Q: The target is a helix-turn-helix transcriptional regulator from Cyclobacteriaceae: MIQTANKKCVKINTEEHSNSAANRINANFLELLESQFPIIDLRNTLKLRSASDFAQKLDIHVNHLNRSVKAINNKPTSVIIRGRILAESKRLLKQTDWNVSEIAYALGFTEVTHFNNFFKKAMNMNPSQFRKSLNENRKHKT

The starting design is a 66-residue minibinder: PDENLTEEERILKQGKEDYQFMLQDLEDAEGGFGEPSESLISAFRELKRALEANDIAAIKEWLENN

Computed backbone of the complex, before any changes:
Amino acid sequence: MIQTANKKCVKINTEEHSNSAANRINANFLELLESQFPIIDLRNTLKLRSASDFAQKLDIHVNHLNRSVKAINNKPTSVIIRGRILAESKRLLKQTDWNVSEIAYALGFTEVTHFNNFFKKAMNMNPSQFRKSLNENRKHKT
Amino acid sequence: PDENLTEEERILKQGKEDYQFMLQDLEDAEGGFGEPSESLISAFRELKRALEANDIAAIKEWLENN
């Protein structure tokens, strides 16, 4: 019984160990990513914004992070990071009266044009147009 | 899955995948998502050259060092 359990545990642990390493790295990455949100004021801006930033913080090689994240999520690390930053930018546009430059700065962009290009590439409209569309939708619903 | 691939096919597949990760990281830096280190840029160019040459031995060595 004990020996059978050990053989089963060893086999399962070997397979789980490989999956567990990627799962652990992915879980730590996602926890670290989410820990930076929500952005609640303009004094505390987003710090970790690239796969390399997260890898350095997690004390692993960026290739190891990228391989682990892809194995679990079937998505590149950068796609996950940008998706969360996009979600936050939409939340800030909806829920605050911060202007586009303030939102860009809060999200860690040093140039507002980089934020505008990022947002437009993802949403097919600039941040101001997006905010305006939210107001128009609220009118039609009322 | 990888279990049906030869060692050379696995090396090439992983090398191409790492190339796409690094390319995206460099493009993110140009988009204002950080700054690539000189070592990252050098590693990217090295992998690119090995892939373009289809040099499996060079790709394997690169993967072992990165």
């Amino acid at each position: 019984m004990i020996q059978t359990a050990n053989k089963k545990c060893v086999k399962i642990n070997t397979e789980e160990h490989s999956n567990s390493a990627a799962n652990r790295i992915n879980a730590n990455f996602l926890e670290l990513l989410e820990s930076q949100f929500p952005i609640i004021d303009l004094r505390n801006t987003l710090k970790l914004r690239s796969a390399s930033d997260f890898a350095q913080k997690l004390d692993i090689h960026v290739n190891h992070l990228n391989r682990s994240v892809k194995a679990i999520n079937n998505k590149p690390t950068s796609v996950i990071i940008r998706g969360r930053i996009l979600a936050e930018s939409k939340r800030l546009l909806k829920q605050t009266d911060w202007n586009v430059s303030e939102i860009a700065y809060a999200l860690g962009f040093t140039e507002v044009t980089h934020f505008n290009n990022f947002f437009k590439k993802a949403m097919n409209m600039n941040p101001s147009q997006f905010r305006k569309s939210l107001n128009e939708n609220r009118k039609h619903k009322t | 899955p990888d279990e049906n691939l030869t060692e050379e096919e696995r090396i090439l597949k992983q090398g191409k995948e790492d190339y796409q990760f690094m390319l995206q990281d460099l493009e993110d830096a140009e988009g204002g998502f950080g700054e690539p280190s000189e070592s990252l840029i050098s590693a990217f160019r090295e992998l690119k050259r090995a892939l373009e040459a289809n040099d499996i031995a060079a790709i394997k060595e690169w993967l072992e060092n990165n």

How does it sit?

A: Every structure and outcome here is a prediction, with no binding measurements behind it. On the binder's first helix, Gln14 rests against target Arg67, Asp18 and Asp28 form salt bridges with target Arg67 and Arg82 respectively, and Phe21 lies against target Asn66, Lys70 and Pro76. In the following loop, the Gly32 backbone hydrogen-bonds to target Arg49, while Phe33 nestles among target Arg82, Ile85, Phe109 and Phe118. Each step modifies the template, meaning the best design so far.

Q: Are the binder substitutions glutamine 24 to asparagine and phenylalanine 33 to threonine predicted to strengthen or weaken binding?

A: To weaken it, so the template stays. No reliable pose emerges. Gln24 only grazes the target, so losing the Phe33 ring is the likelier cause.

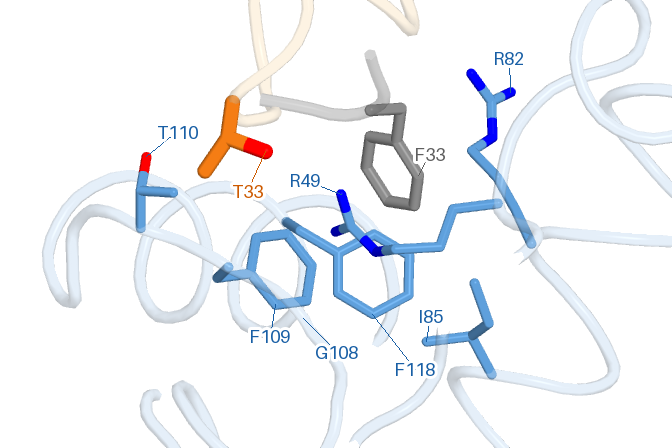
Phenylalanine 33 to threonine, overlaid on the template's pose near target Ile85 and Phe109, with the old side chain gray, the new orange and target residues blue. In every panel, a dashed line is a polar contact in that particular model; the description keeps to bonds found in a majority of the models.

Q: If the binder carried glutamine 24 to phenylalanine and phenylalanine 33 to glutamine, would binding get stronger?

A: No, predicted binding would weaken greatly, with placement uncertain. A ring at 24 apparently cannot replace the one at 33.

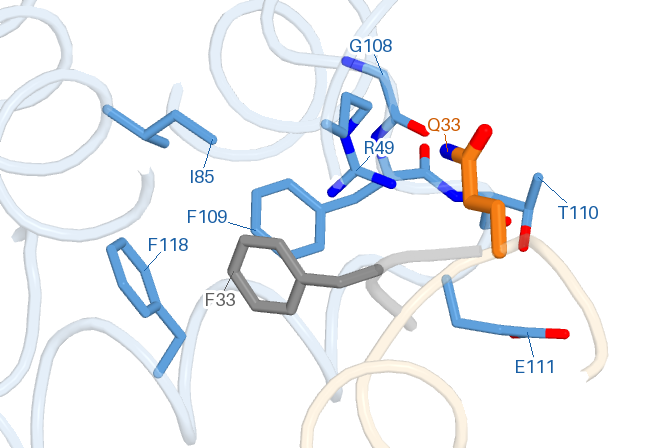
Phenylalanine 33 to glutamine, overlaid on the template's pose near target Ile85 and Phe118.

Q: Is glutamine 14 to tyrosine with phenylalanine 33 to aspartate a downgrade?

A: Yes, a large predicted downgrade, without a dependable pose. Aspartate probably suits the hydrophobic patch poorly, though the substitution beside target Arg67 may contribute.

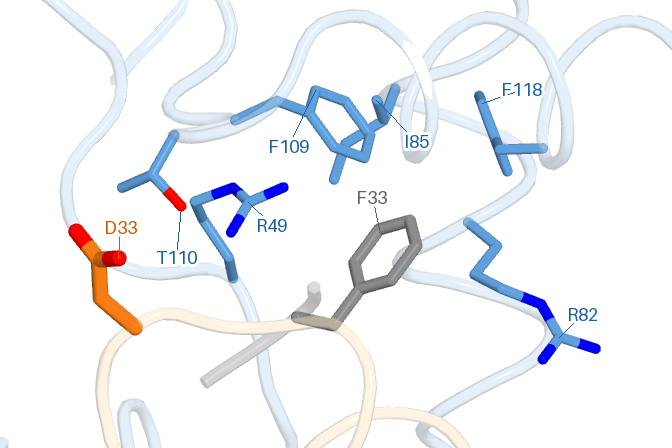
Phenylalanine 33 to aspartate, overlaid on the template's pose near target Arg82 and Phe109.

Q: If the template acquires aspartate 18 to glutamate and glutamine 24 to threonine, which way does binding move?

A: Sharply downward in the prediction, and the docking is unclear. Glutamate keeps the charge, but its extra length may disturb the bridge to target Arg67. Threonine may also destabilize the helix.

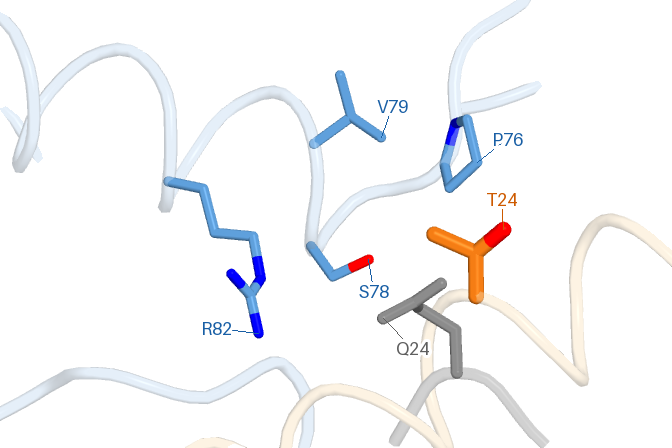
Glutamine 24 to threonine near target Ser78 and Arg82.

Q: Which better describes phenylalanine 21 to asparagine plus phenylalanine 33 to asparagine: a stronger binder or a weaker one?

A: A weaker one, as modelled. Asn21 keeps only target Asn66, and Asn33 leaves the hydrophobic patch to brush target Lys47. Binder Gly32 loses its hydrogen bond, and new ones from binder Asp25 to target Ala51 and Ser52 apparently cannot compensate.

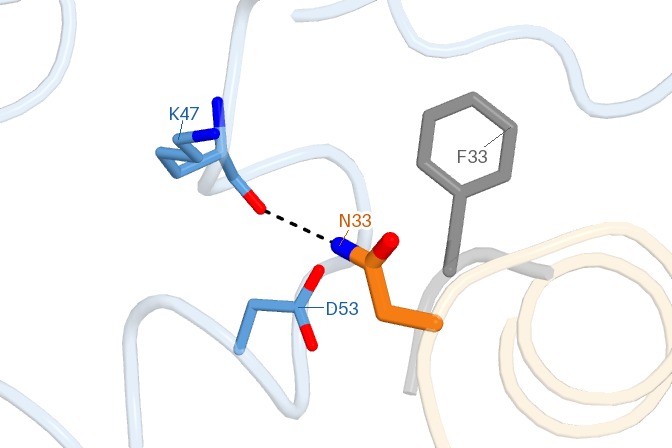
Phenylalanine 33 to asparagine near target Lys47 and Asp53, with the old binder overlaid on the new pose.

Q: Are glycine 15 to alanine and leucine 40 to tyrosine predicted to strengthen or weaken binding?

A: To strengthen it, and both enter the template. On the second helix, Leu40 only skims target Ser52, whereas Tyr40 lies against target Val62. Position 15 makes no lasting contact either way, but alanine may steady the first helix, so either substitution could be responsible.

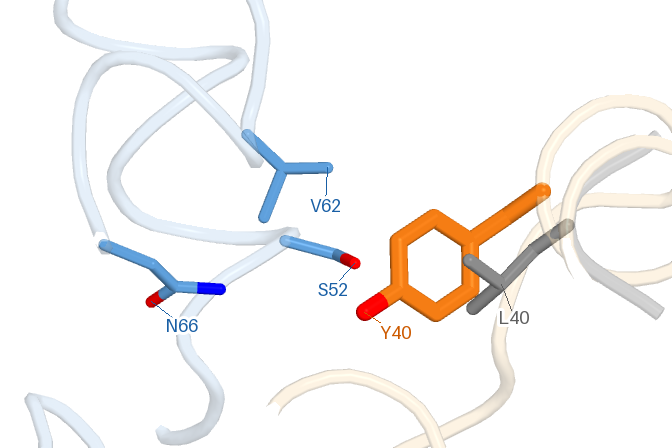
Leucine 40 to tyrosine near target Ser52, Val62 and Asn66.

Q: With aspartate 18 to serine and phenylalanine 21 to isoleucine, would binding get stronger?

A: No, it is expected to weaken greatly, and the pose is unresolved. Serine lacks the charge that pairs with target Arg67, and isoleucine may cover less surface than a flat ring.

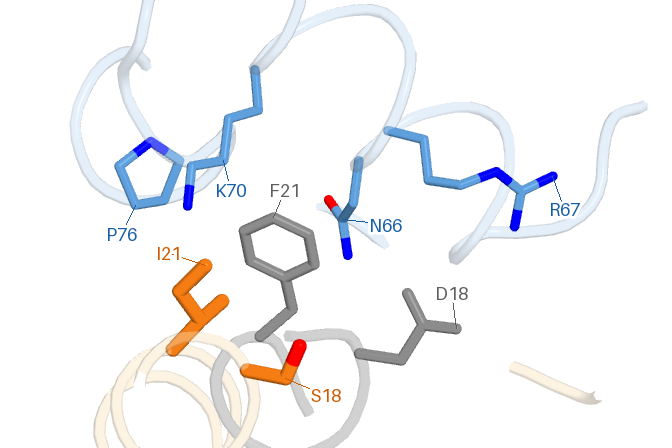
Aspartate 18 to serine and phenylalanine 21 to isoleucine near target Arg67, Lys70 and Pro76.

Q: Should phenylalanine 21 to tryptophan with tyrosine 40 to glutamate count as a downgrade?

A: Yes, a severe computed one. Trp21 trades target Asn66 for Lys75, while Glu40 keeps target Val62 and hydrogen-bonds to target Ser52 and Asn66. However, binder Glu17 loses its salt bridge to target Lys70, and binder Asn66 its backbone bond to target Asn63. The local gains may come at the cost of shifting the binder.

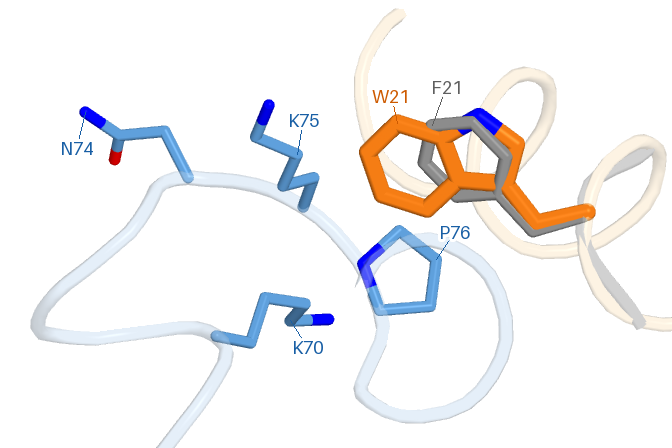
Phenylalanine 21 to tryptophan near target Lys70, Lys75 and Pro76, with the old binder overlaid on the new pose.

Q: Where would glycine 31 to serine and glycine 32 to aspartate move binding?

A: Far downward, by prediction, with no trustworthy pose. Gly31 ends the helix, brushing target Phe109 and His114, and Gly32 bonds to target Arg49. This turn may need backbone angles that glycine adopts most easily.

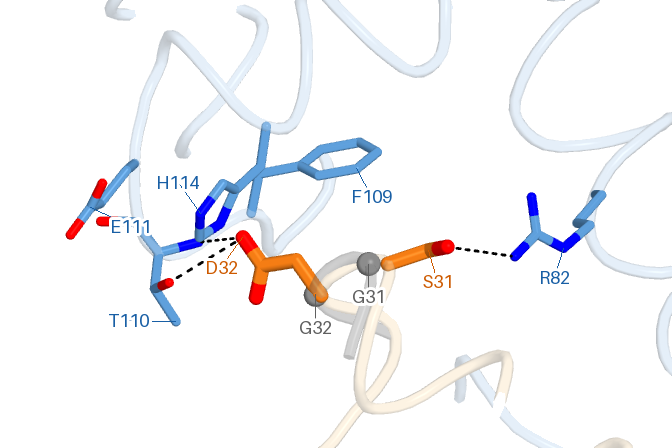
Glycine 31 to serine and glycine 32 to aspartate near target Phe109 and His114.

Q: Do aspartate 18 to leucine and aspartate 28 to tryptophan make a stronger binder or a weaker one?

A: A much weaker one, as computed. Its placement is doubtful, but neither neutral side chain can keep the salt bridges to target Arg67 and Arg82, which probably explains the drop.

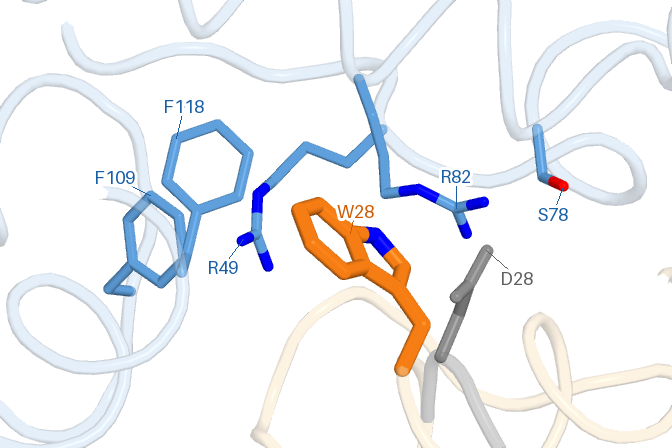
Aspartate 28 to tryptophan near target Arg49 and Arg82.

Q: Are aspartate 28 to phenylalanine and phenylalanine 33 to glutamine predicted to strengthen or weaken binding?

A: To weaken it greatly, leaving no settled pose. Both original residues meet target Arg82, so this step probably removes charge pairing and hydrophobic packing from the same area.

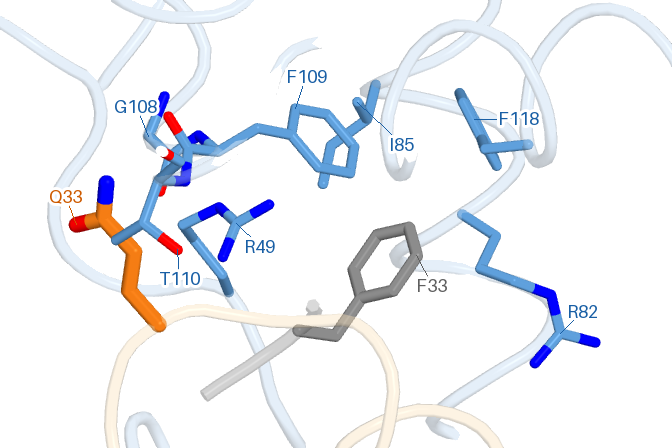
Phenylalanine 33 to glutamine, overlaid on the template's pose near target Arg82 and Ile85.

Q: If the binder carried phenylalanine 33 to tyrosine and tyrosine 40 to phenylalanine, would binding get stronger?

A: No, modelled binding would fall steeply. One ring gains a hydroxyl and the other loses one. The patch around position 33 may reject that polar group, but without a reliable pose the contacts cannot settle it.

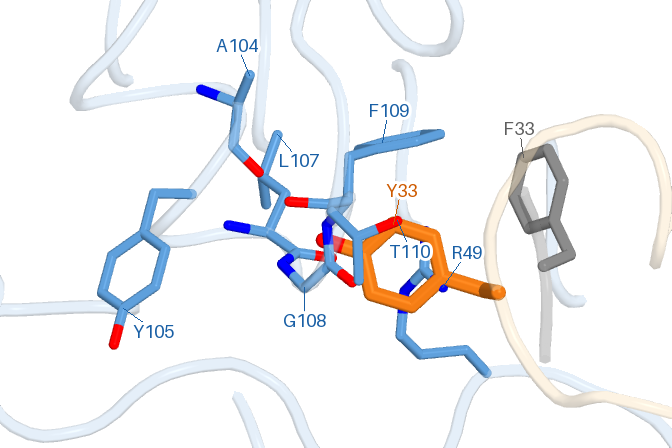
Phenylalanine 33 to tyrosine, overlaid on the template's pose near target Arg49 and Phe109.

Q: Is glutamine 14 to arginine with aspartate 18 to glutamate a downgrade?

A: Yes, a large predicted one, with uncertain docking. Both positions face target Arg67, which may repel the arginine and pair less well with the longer acid.

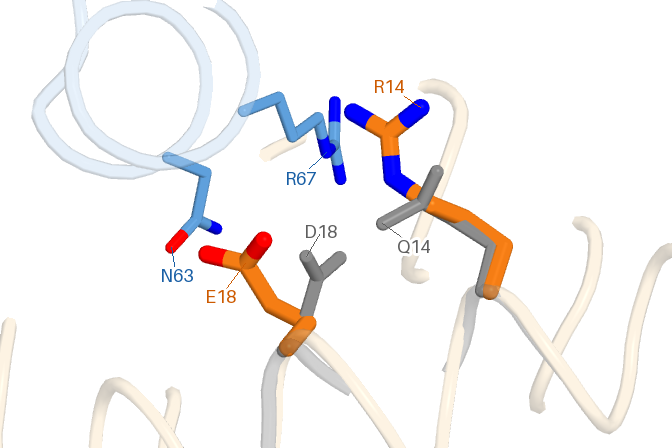
Glutamine 14 to arginine and aspartate 18 to glutamate, overlaid on the template's pose near target Asn63 and Arg67.

Q: If the template acquires aspartate 25 to glutamate and serine 42 to glutamate, which way does binding move?

A: Sharply upward in the prediction, and both are carried forward. Asp25 only grazes the target, whereas Glu25 rests against target Ser52 and hydrogen-bonds to its backbone and side chain. Position 42 has no steady contact before or after, so the longer reach at 25 is the likelier explanation, though this step does not isolate it.

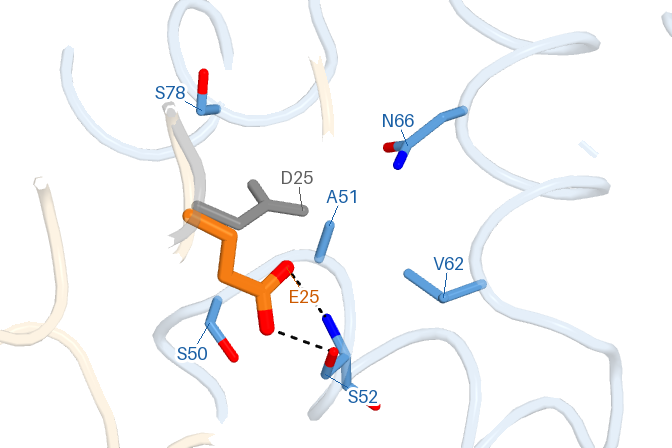
Aspartate 25 to glutamate near target Ala51 and Ser52.

Q: Which describes glutamate 25 to asparagine plus leucine 63 to glutamate: stronger or weaker?

A: Much weaker, as modelled. The shorter Asn25 loses the bonds to target Ser52 and merely brushes target Ala51 and Val62. On the third helix, Glu63 turns a faint contact with target Arg67 into a salt bridge, which does not rescue the pair.

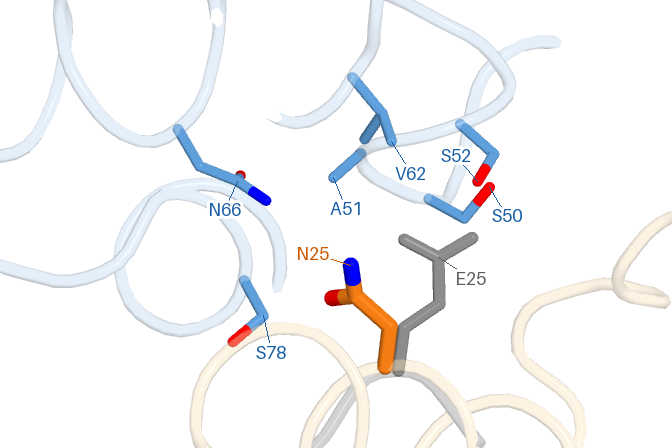
Glutamate 25 to asparagine near target Ser52 and Val62.

Q: Are glycine 31 to threonine and glycine 32 to glutamine predicted to strengthen or weaken binding?

A: To weaken it greatly, with no clear pose. Side chains here may distort the turn that meets target Arg49 and positions binder Phe33.

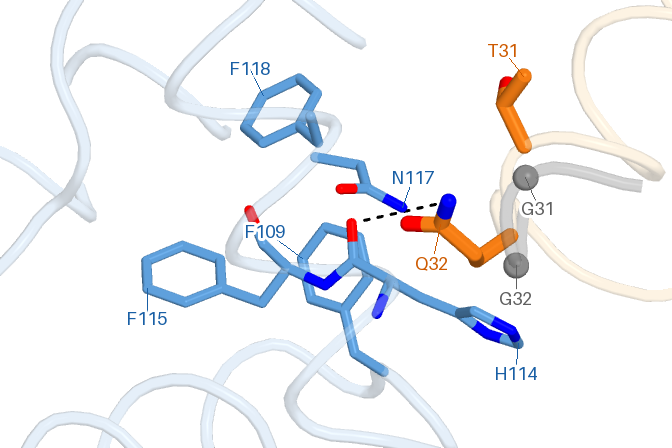
Glycine 31 to threonine and glycine 32 to glutamine near target Phe109, His114 and Phe118.

Q: With glutamine 14 to arginine and glycine 31 to leucine, would binding get stronger?

A: No, it is predicted to be far weaker. Arg14 still lies against target Arg67 but brings like charges together. Leu31 adds only glancing contacts with target Phe118 and Lys121, and may strain the turn.

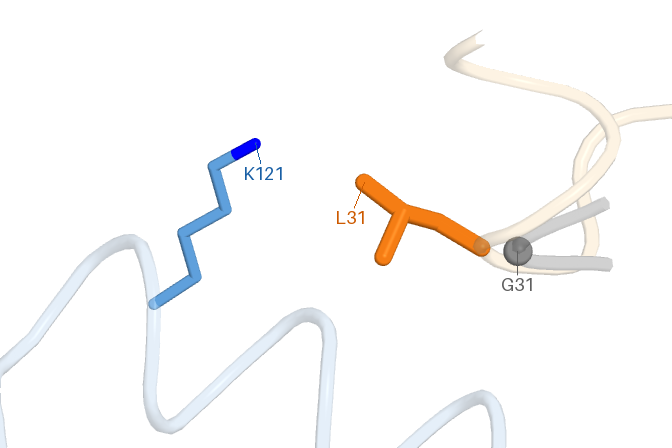
Glycine 31 to leucine near target Lys121.

Q: Which design comes out best?

A: The one carrying glycine 15 to alanine, aspartate 25 to glutamate, leucine 40 to tyrosine and serine 42 to glutamate: PDENLTEEERILKQAKEDYQFMLQELEDAEGGFGEPSESYIEAFRELKRALEANDIAAIKEWLENN

It is predicted to bind far better than the start, with a confidently modelled interface.

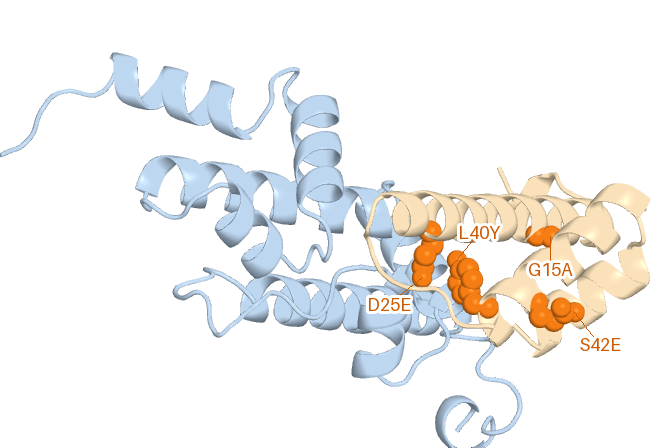
The whole final complex, target pale blue and binder pale orange, with side chains that differ from the start as orange spheres.

Q: What does this target want from a binder?

A: The substitutions come in pairs, so individual preferences are inferred. The predictions favor acids facing the target's positive residues: binder Glu17, Asp18 and Asp28 against target Lys70, Arg67 and Arg82 respectively. They also favor glutamate at 25, long enough to reach target Ser52. Aromatic rings supply the packing, with Phe21 by target Pro76, Tyr40 on target Val62, and Phe33 among target Ile85, Phe109 and Phe118.

They argue against polar replacements at 33, side chains on Gly31 and Gly32, and positive charge at 14. Even conservative changes, such as glutamate at 18 or tryptophan at 21, appear only in designs predicted to bind much more weakly.